Student: Which surface of the target does this nanobody cover?

Tutor: The target is a Methanobrevibacter protein adenylyltransferase, and the covered patch joins its N-terminal segment and first helix to a strand near the C-terminus. All structures here are computed, and so is every judgement of whether binding rises, falls or holds.

Student: Here are the sequences, numbered straight along each chain without an antibody scheme.

Target: MIQVSPDEMEIIINIIQKHAKNCKVLIFGSRLKGNNKKFSDLDLAFICNEGLGLKRRINLDIKFEESDLPYKVDVVDYNEASKEFKKIIDEKNKKIWDNSG

Starting nanobody: QVQLVESGGGLVQAGGSLRLSCAASGFTLSNNFVWWYRQAPGKEREWVAAIYVKVGTTWYADSVKGRFTISRDNAKNTVYLQMNSLKPEDTAVYYCNVLVIRPSGTLETYWGQGTQVTVSA

Folding the sequences together gives this model.
Amino acid sequence: MIQVSPDEMEIIINIIQKHAKNCKVLIFGSRLKGNNKKFSDLDLAFICNEGLGLKRRINLDIKFEESDLPYKVDVVDYNEASKEFKKIIDEKNKKIWDNSG
Amino acid sequence: QVQLVESGGGLVQAGGSLRLSCAASGFTLSNNFVWWYRQAPGKEREWVAAIYVKVGTTWYADSVKGRFTISRDNAKNTVYLQMNSLKPEDTAVYYCNVLVIRPSGTLETYWGQGTQVTVSA
């Protein structure tokens, strides 16, 4: 289950819709399983047409860090993730955004 | 004009069930996030359930997990909250809240007027 408050989700979606066009976004990791601590990282995997890319990843990192979120957001470019890491993401995730077309 | 109308509230005995509806007009719920909140007398408003309507992804507050189910009917432009195994502490005014993404990219939040749920012991 996702453990992200509505106010936190509004911040996340605002950043994603502005800076990650043509992407699907998944929550995975500890926040999905519902056993997260309040300030543990939020893991987001970005699956984008032709990849997320370094420029967009850096901009997303900056926007999440500048935001009022009470935790760090780990931005993962799914296209560049190792085969093993993709298996981890694919095994258990929840899609919170889909603007891939 | 954007409008949200909640319905389905009422008086029910503990252990009973109710189904709330949140009907939207003036916009389509697709691509939007919908939350159910509740507010008991003298308490702060708290969220209980959420859905990303486009995909159907759902999540719940711990206090209602396993008892409440949020769902959608895109043909009716409506989101539902099925409440089972109701307890007196679920007594509150229930509100739906929608995060609307305008074509400009601006995010706007809209609230309904609320529907009363009362659970008697």

The first trial mutates the binder's Thr109 to Ala. This CDR3 threonine only grazes the target's Glu10. What's the predicted verdict?

Tutor: Neutral, with binding about unchanged. Ala109 makes no lasting contact, so the threonine probably contributes little. The starting design remains the current lead.

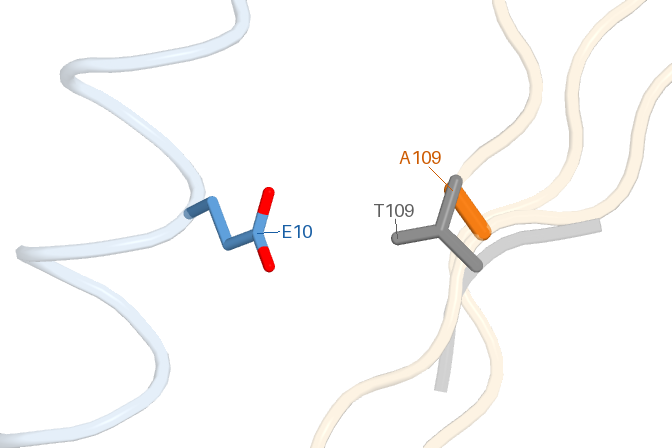
Thr109 to Ala near target Glu10, with the old side chain gray, the new one orange and target residues blue. Throughout, dashed lines are the polar contacts of just the one model drawn; only those that persist from model to model count as bonds in the text.

Student: Leu99, also in CDR3, rests against the target's Glu10. Is Leu99 to Asp a predicted upgrade?

Tutor: No, a large downgrade, and no reliable bound arrangement emerges. Aspartate likely sacrifices nonpolar contact while placing a negative charge beside another.

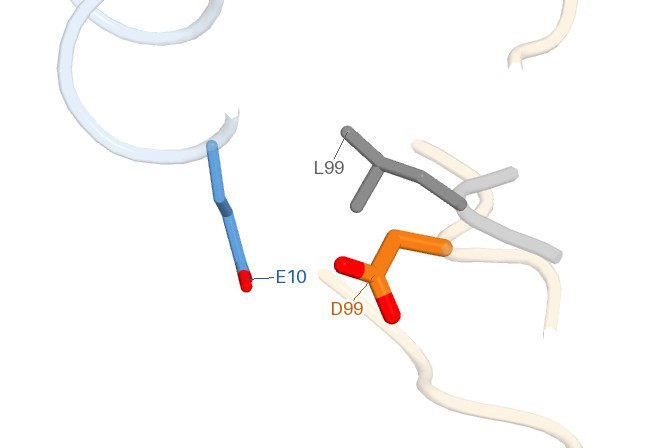
Leu99 to Asp, overlaid on the earlier pose, with target Glu10.

Student: Suppose Thr109, with its light touch on Glu10, becomes Ile. Would the model show a poorer binder?

Tutor: No, a better one, and it becomes the current lead. Ile109 sits firmly against Glu10, plausibly covering that side chain's carbon stem better than threonine or alanine can. Elsewhere, the binder's Phe33 shifts from target Trp97 to Ile96, while its Asn31 reaches Trp97 and its Trp47 reaches Gln3.

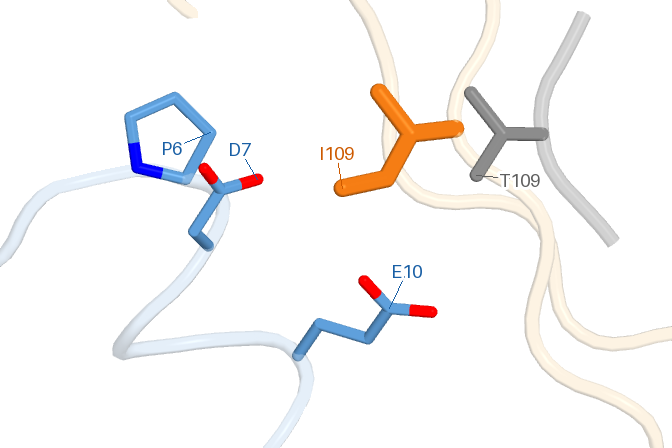
Thr109 to Ile beside target Pro6, Asp7 and Glu10.

Student: In CDR2, Val55 leans on the target's Lys95. Is predicted complex formation favoured or disfavoured by Val55 to Leu?

Tutor: Neither, so the current lead stays. Leucine keeps Lys95 and extends to Asp98, but merely touching that polar residue apparently adds little.

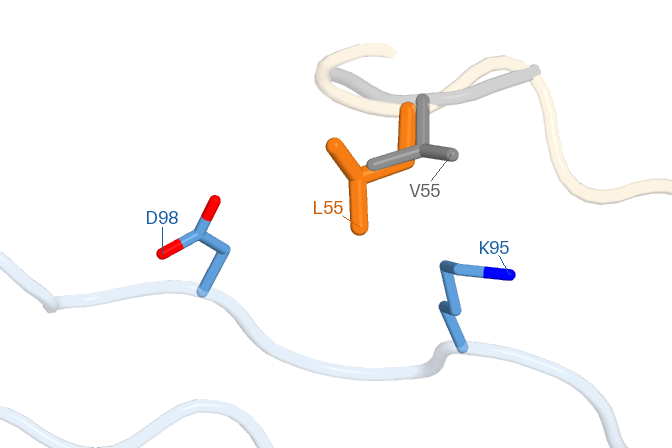
Val55 to Leu with target Lys95 and Asp98.

Student: CDR3's Leu107 lies along the target helix at Glu10, Ile13 and Asn14. Does the Leu107 to Ile variant lose predicted affinity?

Tutor: No, it's roughly preserved, and the current lead holds. Isoleucine meets the same three residues, although the binder's Leu99 slips off Ile13. Either branching pattern seems to fit.

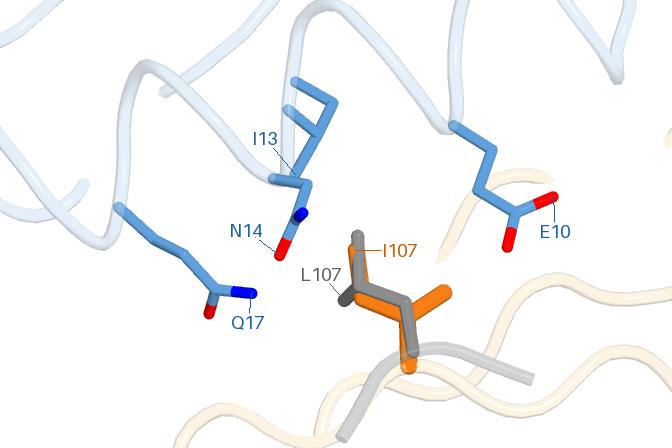
Leu107 to Ile along target Glu10, Ile13, Asn14 and Gln17.

Student: Thr57 in CDR2 touches the target's Lys94 and Lys95 and hydrogen-bonds to the Lys95 backbone. With Thr57 to Asn, is modelled binding stronger or weaker?

Tutor: Weaker. Asparagine keeps the hydrogen bond and the Lys94 contact but no longer nestles against Lys95. Threonine's compact, methyl-bearing shape probably suits this strand better.

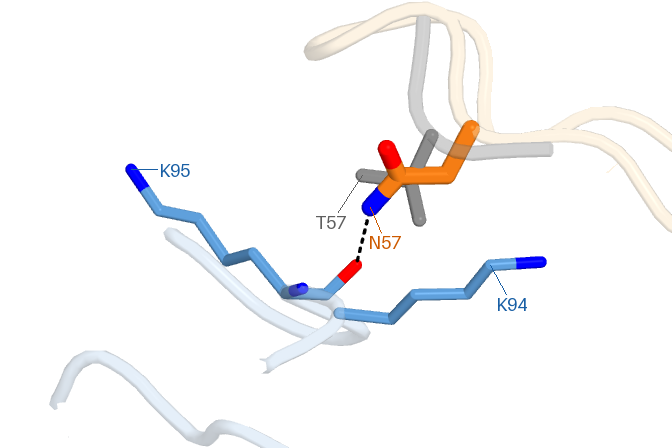
Thr57 to Asn beside target Lys94 and Lys95.

Student: The backbone of Gly105, in CDR3, hydrogen-bonds to the target's Gln17. What's the predicted verdict on Gly105 to Gln?

Tutor: Unfavourable, with weaker binding. That bond survives, but the contacts that Asn31, Phe33 and Trp47 gained alongside Ile109 disappear. A side chain here may disturb the loop and shift the binder's seating.

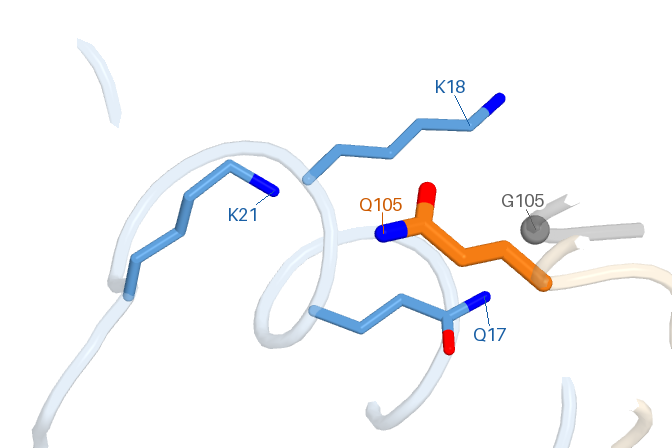
Gly105 to Gln near target Gln17, Lys18 and Lys21.

Student: Is Gly105 to Asn, at that same link to Gln17, a predicted upgrade over the current lead?

Tutor: No, a downgrade. Again the bond persists while distant contacts go: Asn31 with target Trp97, Phe33 with Ile96, and Trp59 with Lys94. Both results suggest the loop needs glycine's backbone freedom.

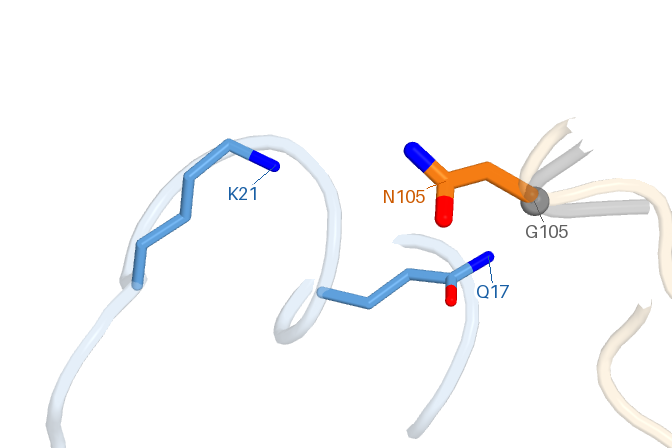
Gly105 to Asn near target Gln17 and Lys21.

Student: In CDR1, Asn31 touches the target's Trp97, while Trp35 covers Ser5, Pro6 and Met9 and hydrogen-bonds to the Val4 backbone. Suppose we combine Asn31 to Tyr with Trp35 to Tyr. Is a poorer binder expected?

Tutor: Yes, a much poorer one, with no dependable placement on the target. Tyrosine may not reproduce tryptophan's broad face and bonding geometry, but either mutation could be responsible.

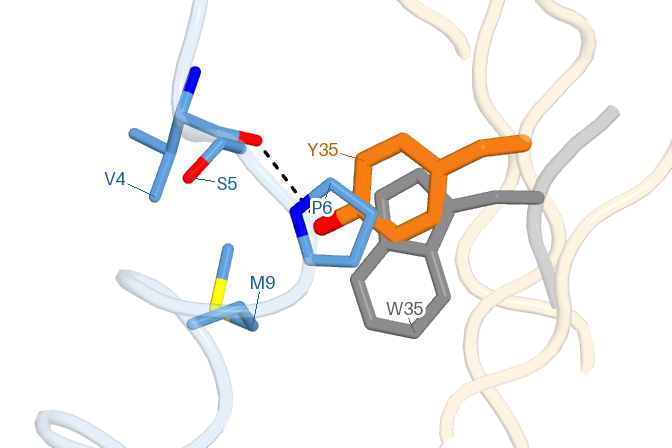
Trp35 to Tyr with target Val4, Ser5, Pro6 and Met9.

Student: Another pair is Phe33 to Pro with Trp35 to Phe. Phe33 meets the target's Met9, Ile13 and Ile96, and Trp35 holds the stretch around Pro6. Is modelled complex formation favoured or disfavoured?

Tutor: Strongly disfavoured, and the binding geometry becomes uncertain. Proline removes an aromatic ring and constrains the backbone, while phenylalanine lacks tryptophan's hydrogen-bond donor. Both could matter, and this trial can't separate them.

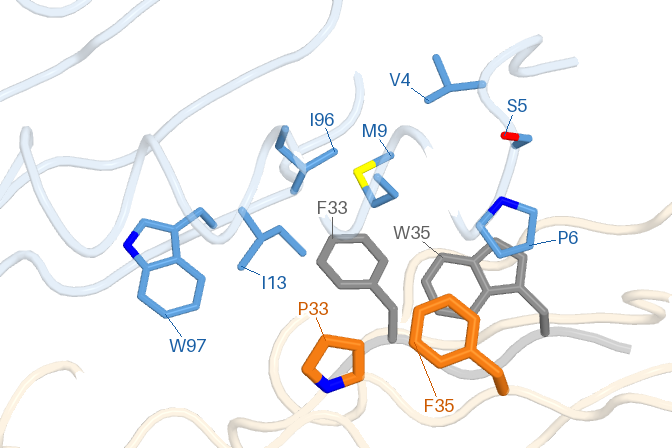
Phe33 to Pro and Trp35 to Phe near target Val4, Pro6, Met9, Ile13 and Ile96.

Student: CDR2's Tyr52 lies against the target's Ile96 and Trp97 and hydrogen-bonds to the Asp98 backbone. Does Tyr52 to Leu, together with Gly105 to Asn at the Gln17 link, lose predicted affinity?

Tutor: Yes, a great deal, leaving no trustworthy pose. Asn105 is already unfavourable alone. Leucine may add to the damage, but its effect by itself is unknown.

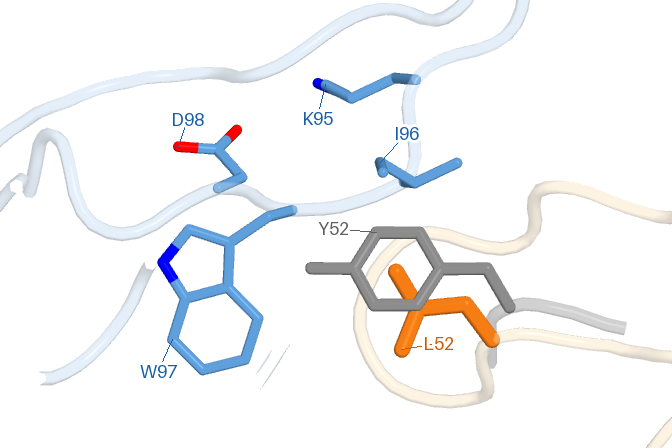
Tyr52 to Leu beside target Lys95, Ile96, Trp97 and Asp98.

Student: Now Tyr52 to Ala alone, replacing that same ring on Ile96, Trp97 and Asp98. Is predicted binding stronger or weaker?

Tutor: Much stronger, making this the current lead. Ala52 just brushes Ile96. The binder's Val55 now reaches Ile96 and its Ile109 reaches Asp7, while Asn31 leaves Trp97 and Leu99 leaves Ile13. Those contacts hardly explain so large a gain. Perhaps a very small residue lets CDR2 settle against the strand, which leucine might not allow.

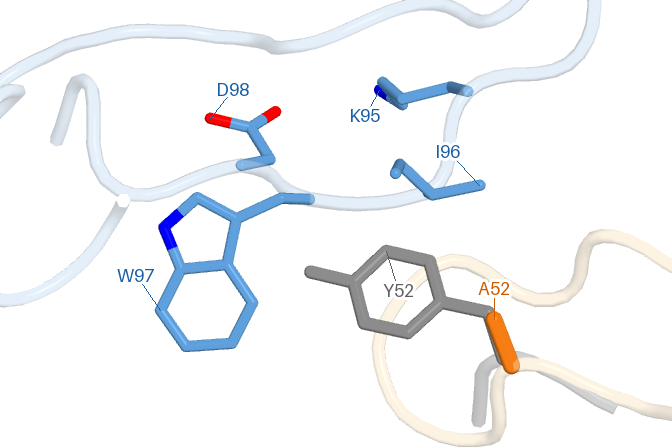
Tyr52 to Ala beside target Lys95, Ile96, Trp97 and Asp98.

Student: Leu99 now contacts the target's Met9 and Glu10. What's the predicted verdict on Leu99 to Glu?

Tutor: Very unfavourable, with no convincing complex. As with aspartate, the likely trouble is an acid pressed into a partly nonpolar spot beside Glu10, and extra length doesn't help.

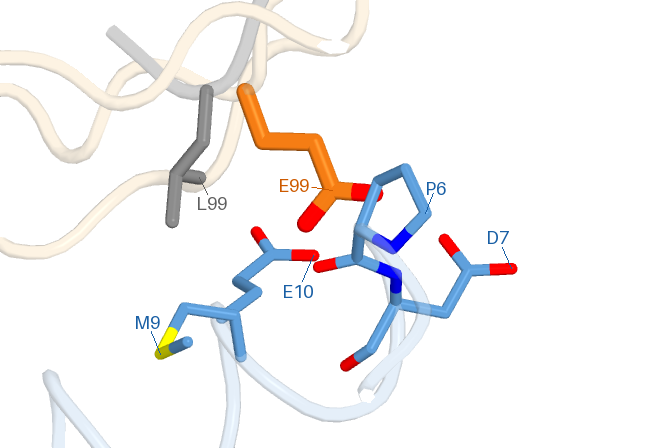
Leu99 to Glu, overlaid on the earlier pose, with target Pro6, Asp7, Met9 and Glu10.

Student: Pro103 in CDR3 has no persistent contact with the target. Is Pro103 to Ser a predicted upgrade?

Tutor: No, a sideways move, so the current lead keeps proline. Serine also stays clear of the target, and the loop apparently manages without proline's rigidity.

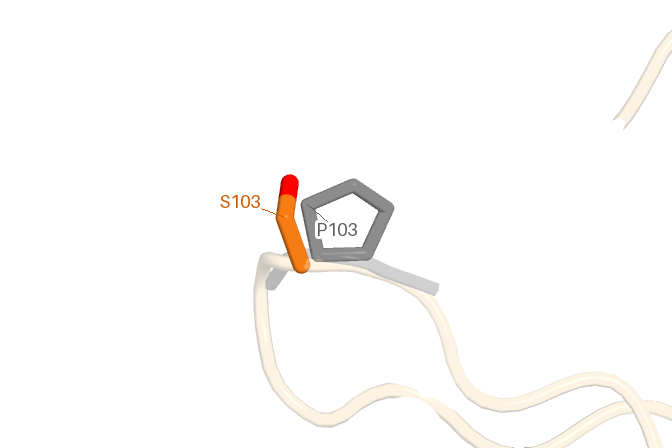
Pro103 to Ser, with no target residue close enough to draw.

Student: CDR2's Trp59 spans the target's Ile2, Lys94 and Ile96. Suppose we have Trp59 to Ala. Would the predicted binder be poorer?

Tutor: Yes, far poorer, without a credible docked position. The large ring links the target's N-terminal segment to its strand, and a methyl group probably leaves that space unfilled.

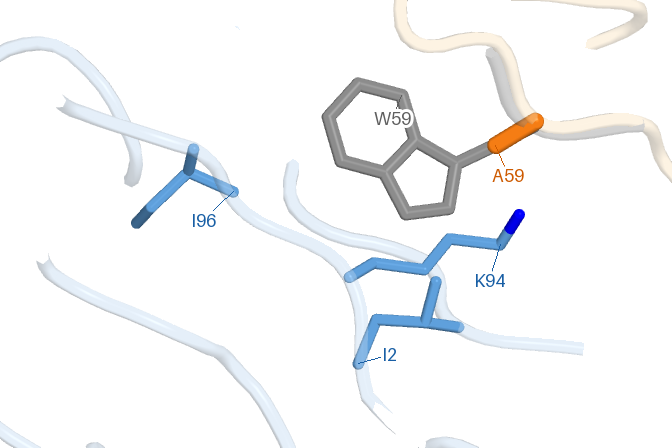
Trp59 to Ala, overlaid on the earlier pose, with target Ile2, Lys94 and Ile96.

Student: Asn32 in CDR1 makes no steady contact, while Val55 touches the target's Lys95 and Ile96. Is predicted complex formation favoured or disfavoured by Asn32 to Ala with Val55 to Tyr?

Tutor: Favoured, and both mutations enter the current lead. Tyr55 runs along Lys95, Ile96, Trp97 and Asp98 and hydrogen-bonds to the Asp98 backbone, as the binder's Lys54 stops doing so. Its Ile101 moves from Trp97 to Ile13. Tyrosine's broad coverage is a plausible cause, but Ala32, though still out of contact, could help by shaping its loop.

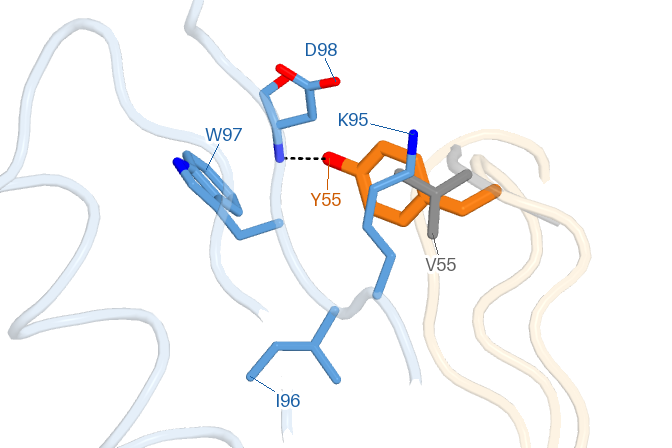
Val55 to Tyr along target Lys95, Ile96, Trp97 and Asp98.

Student: Take Tyr55 to Glu on that strand, plus Leu107 to Gly, where leucine covers the target's Glu10, Ile13 and Asn14. Does this variant lose predicted affinity?

Tutor: Yes, heavily. Glu55 forms a salt bridge with Lys95 and keeps the backbone bond, but loses Ile96 and sits near the negative Asp98. Gly107 scarcely reaches Glu10. The binder regains some strand contacts, yet Tyr37 leaves Pro6, Gly105 leaves Gln17 and Ile109 leaves Glu10. Charge repulsion and a looser hold on the helix may both contribute.

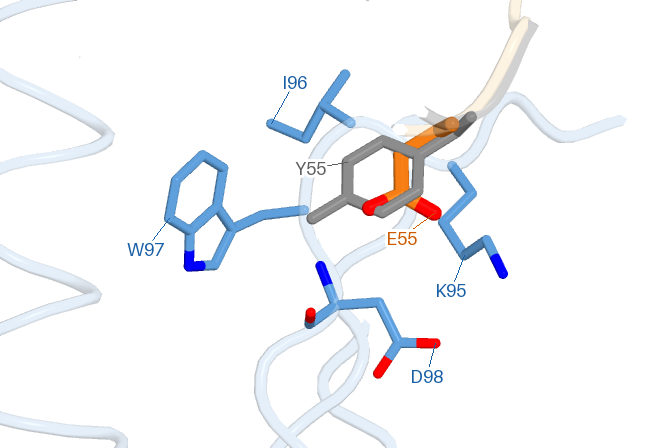
Tyr55 to Glu along target Lys95, Ile96, Trp97 and Asp98.

Student: And Leu107 to Tyr alone, against those same three helix residues: is modelled binding stronger or weaker?

Tutor: Much weaker, with no well-defined complex. Since isoleucine is tolerated, this spot likely accommodates a medium aliphatic side chain but not a long, rigid ring.

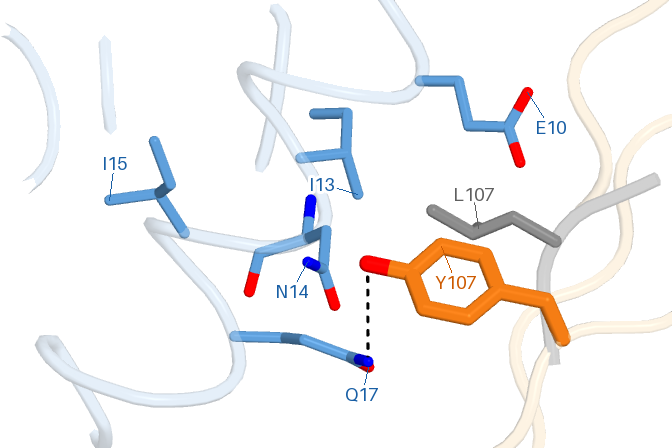
Leu107 to Tyr near target Glu10, Ile13, Asn14 and Gln17.

Student: Which design comes out best overall?

Tutor: The one carrying Asn32 to Ala, Tyr52 to Ala, Val55 to Tyr and Thr109 to Ile. It is predicted to bind far better than the start, with a confidently modelled interface.

Final nanobody: QVQLVESGGGLVQAGGSLRLSCAASGFTLSNAFVWWYRQAPGKEREWVAAIAVKYGTTWYADSVKGRFTISRDNAKNTVYLQMNSLKPEDTAVYYCNVLVIRPSGTLEIYWGQGTQVTVSA

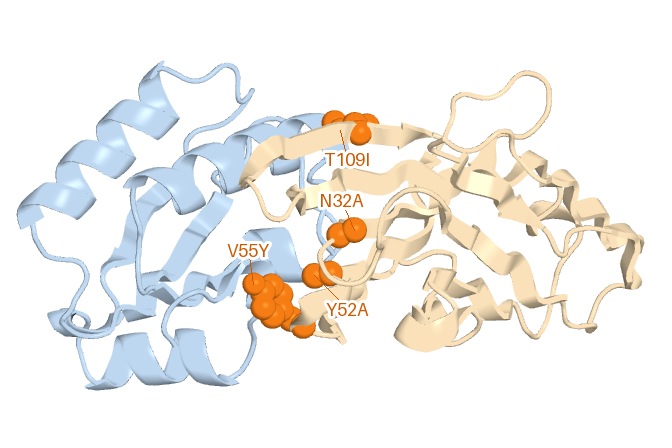
The whole final complex, with the target pale blue, the binder pale orange and side chains that differ from the start as orange spheres.

Student: So what does this target want from a binder?

Tutor: Along the target's helix, the predictions favour aliphatic side chains: leucine at binder position 99, leucine or isoleucine at 107, and isoleucine at 109. All three meet Glu10, so even an acidic residue can offer a surface for nonpolar contact. Glycine is preferred at 105, where the backbone bonds to Gln17.

The binder's Phe33, Trp35 and Trp59 cover the nonpolar patch of Ile2, Pro6, Met9, Ile13 and Ile96, though only Trp59 is tested alone. Against the target's strand, the predictions favour a tiny residue at 52, threonine at 57 and probably tyrosine at 55, those last two bonding to its backbone.

They argue against acids at 99, amide side chains at 57 or 105, tyrosine at 107 and shrinking Trp59. Stripping the side chain from 107 while placing an acid near the target's Asp98 also fares badly, even with a new salt bridge.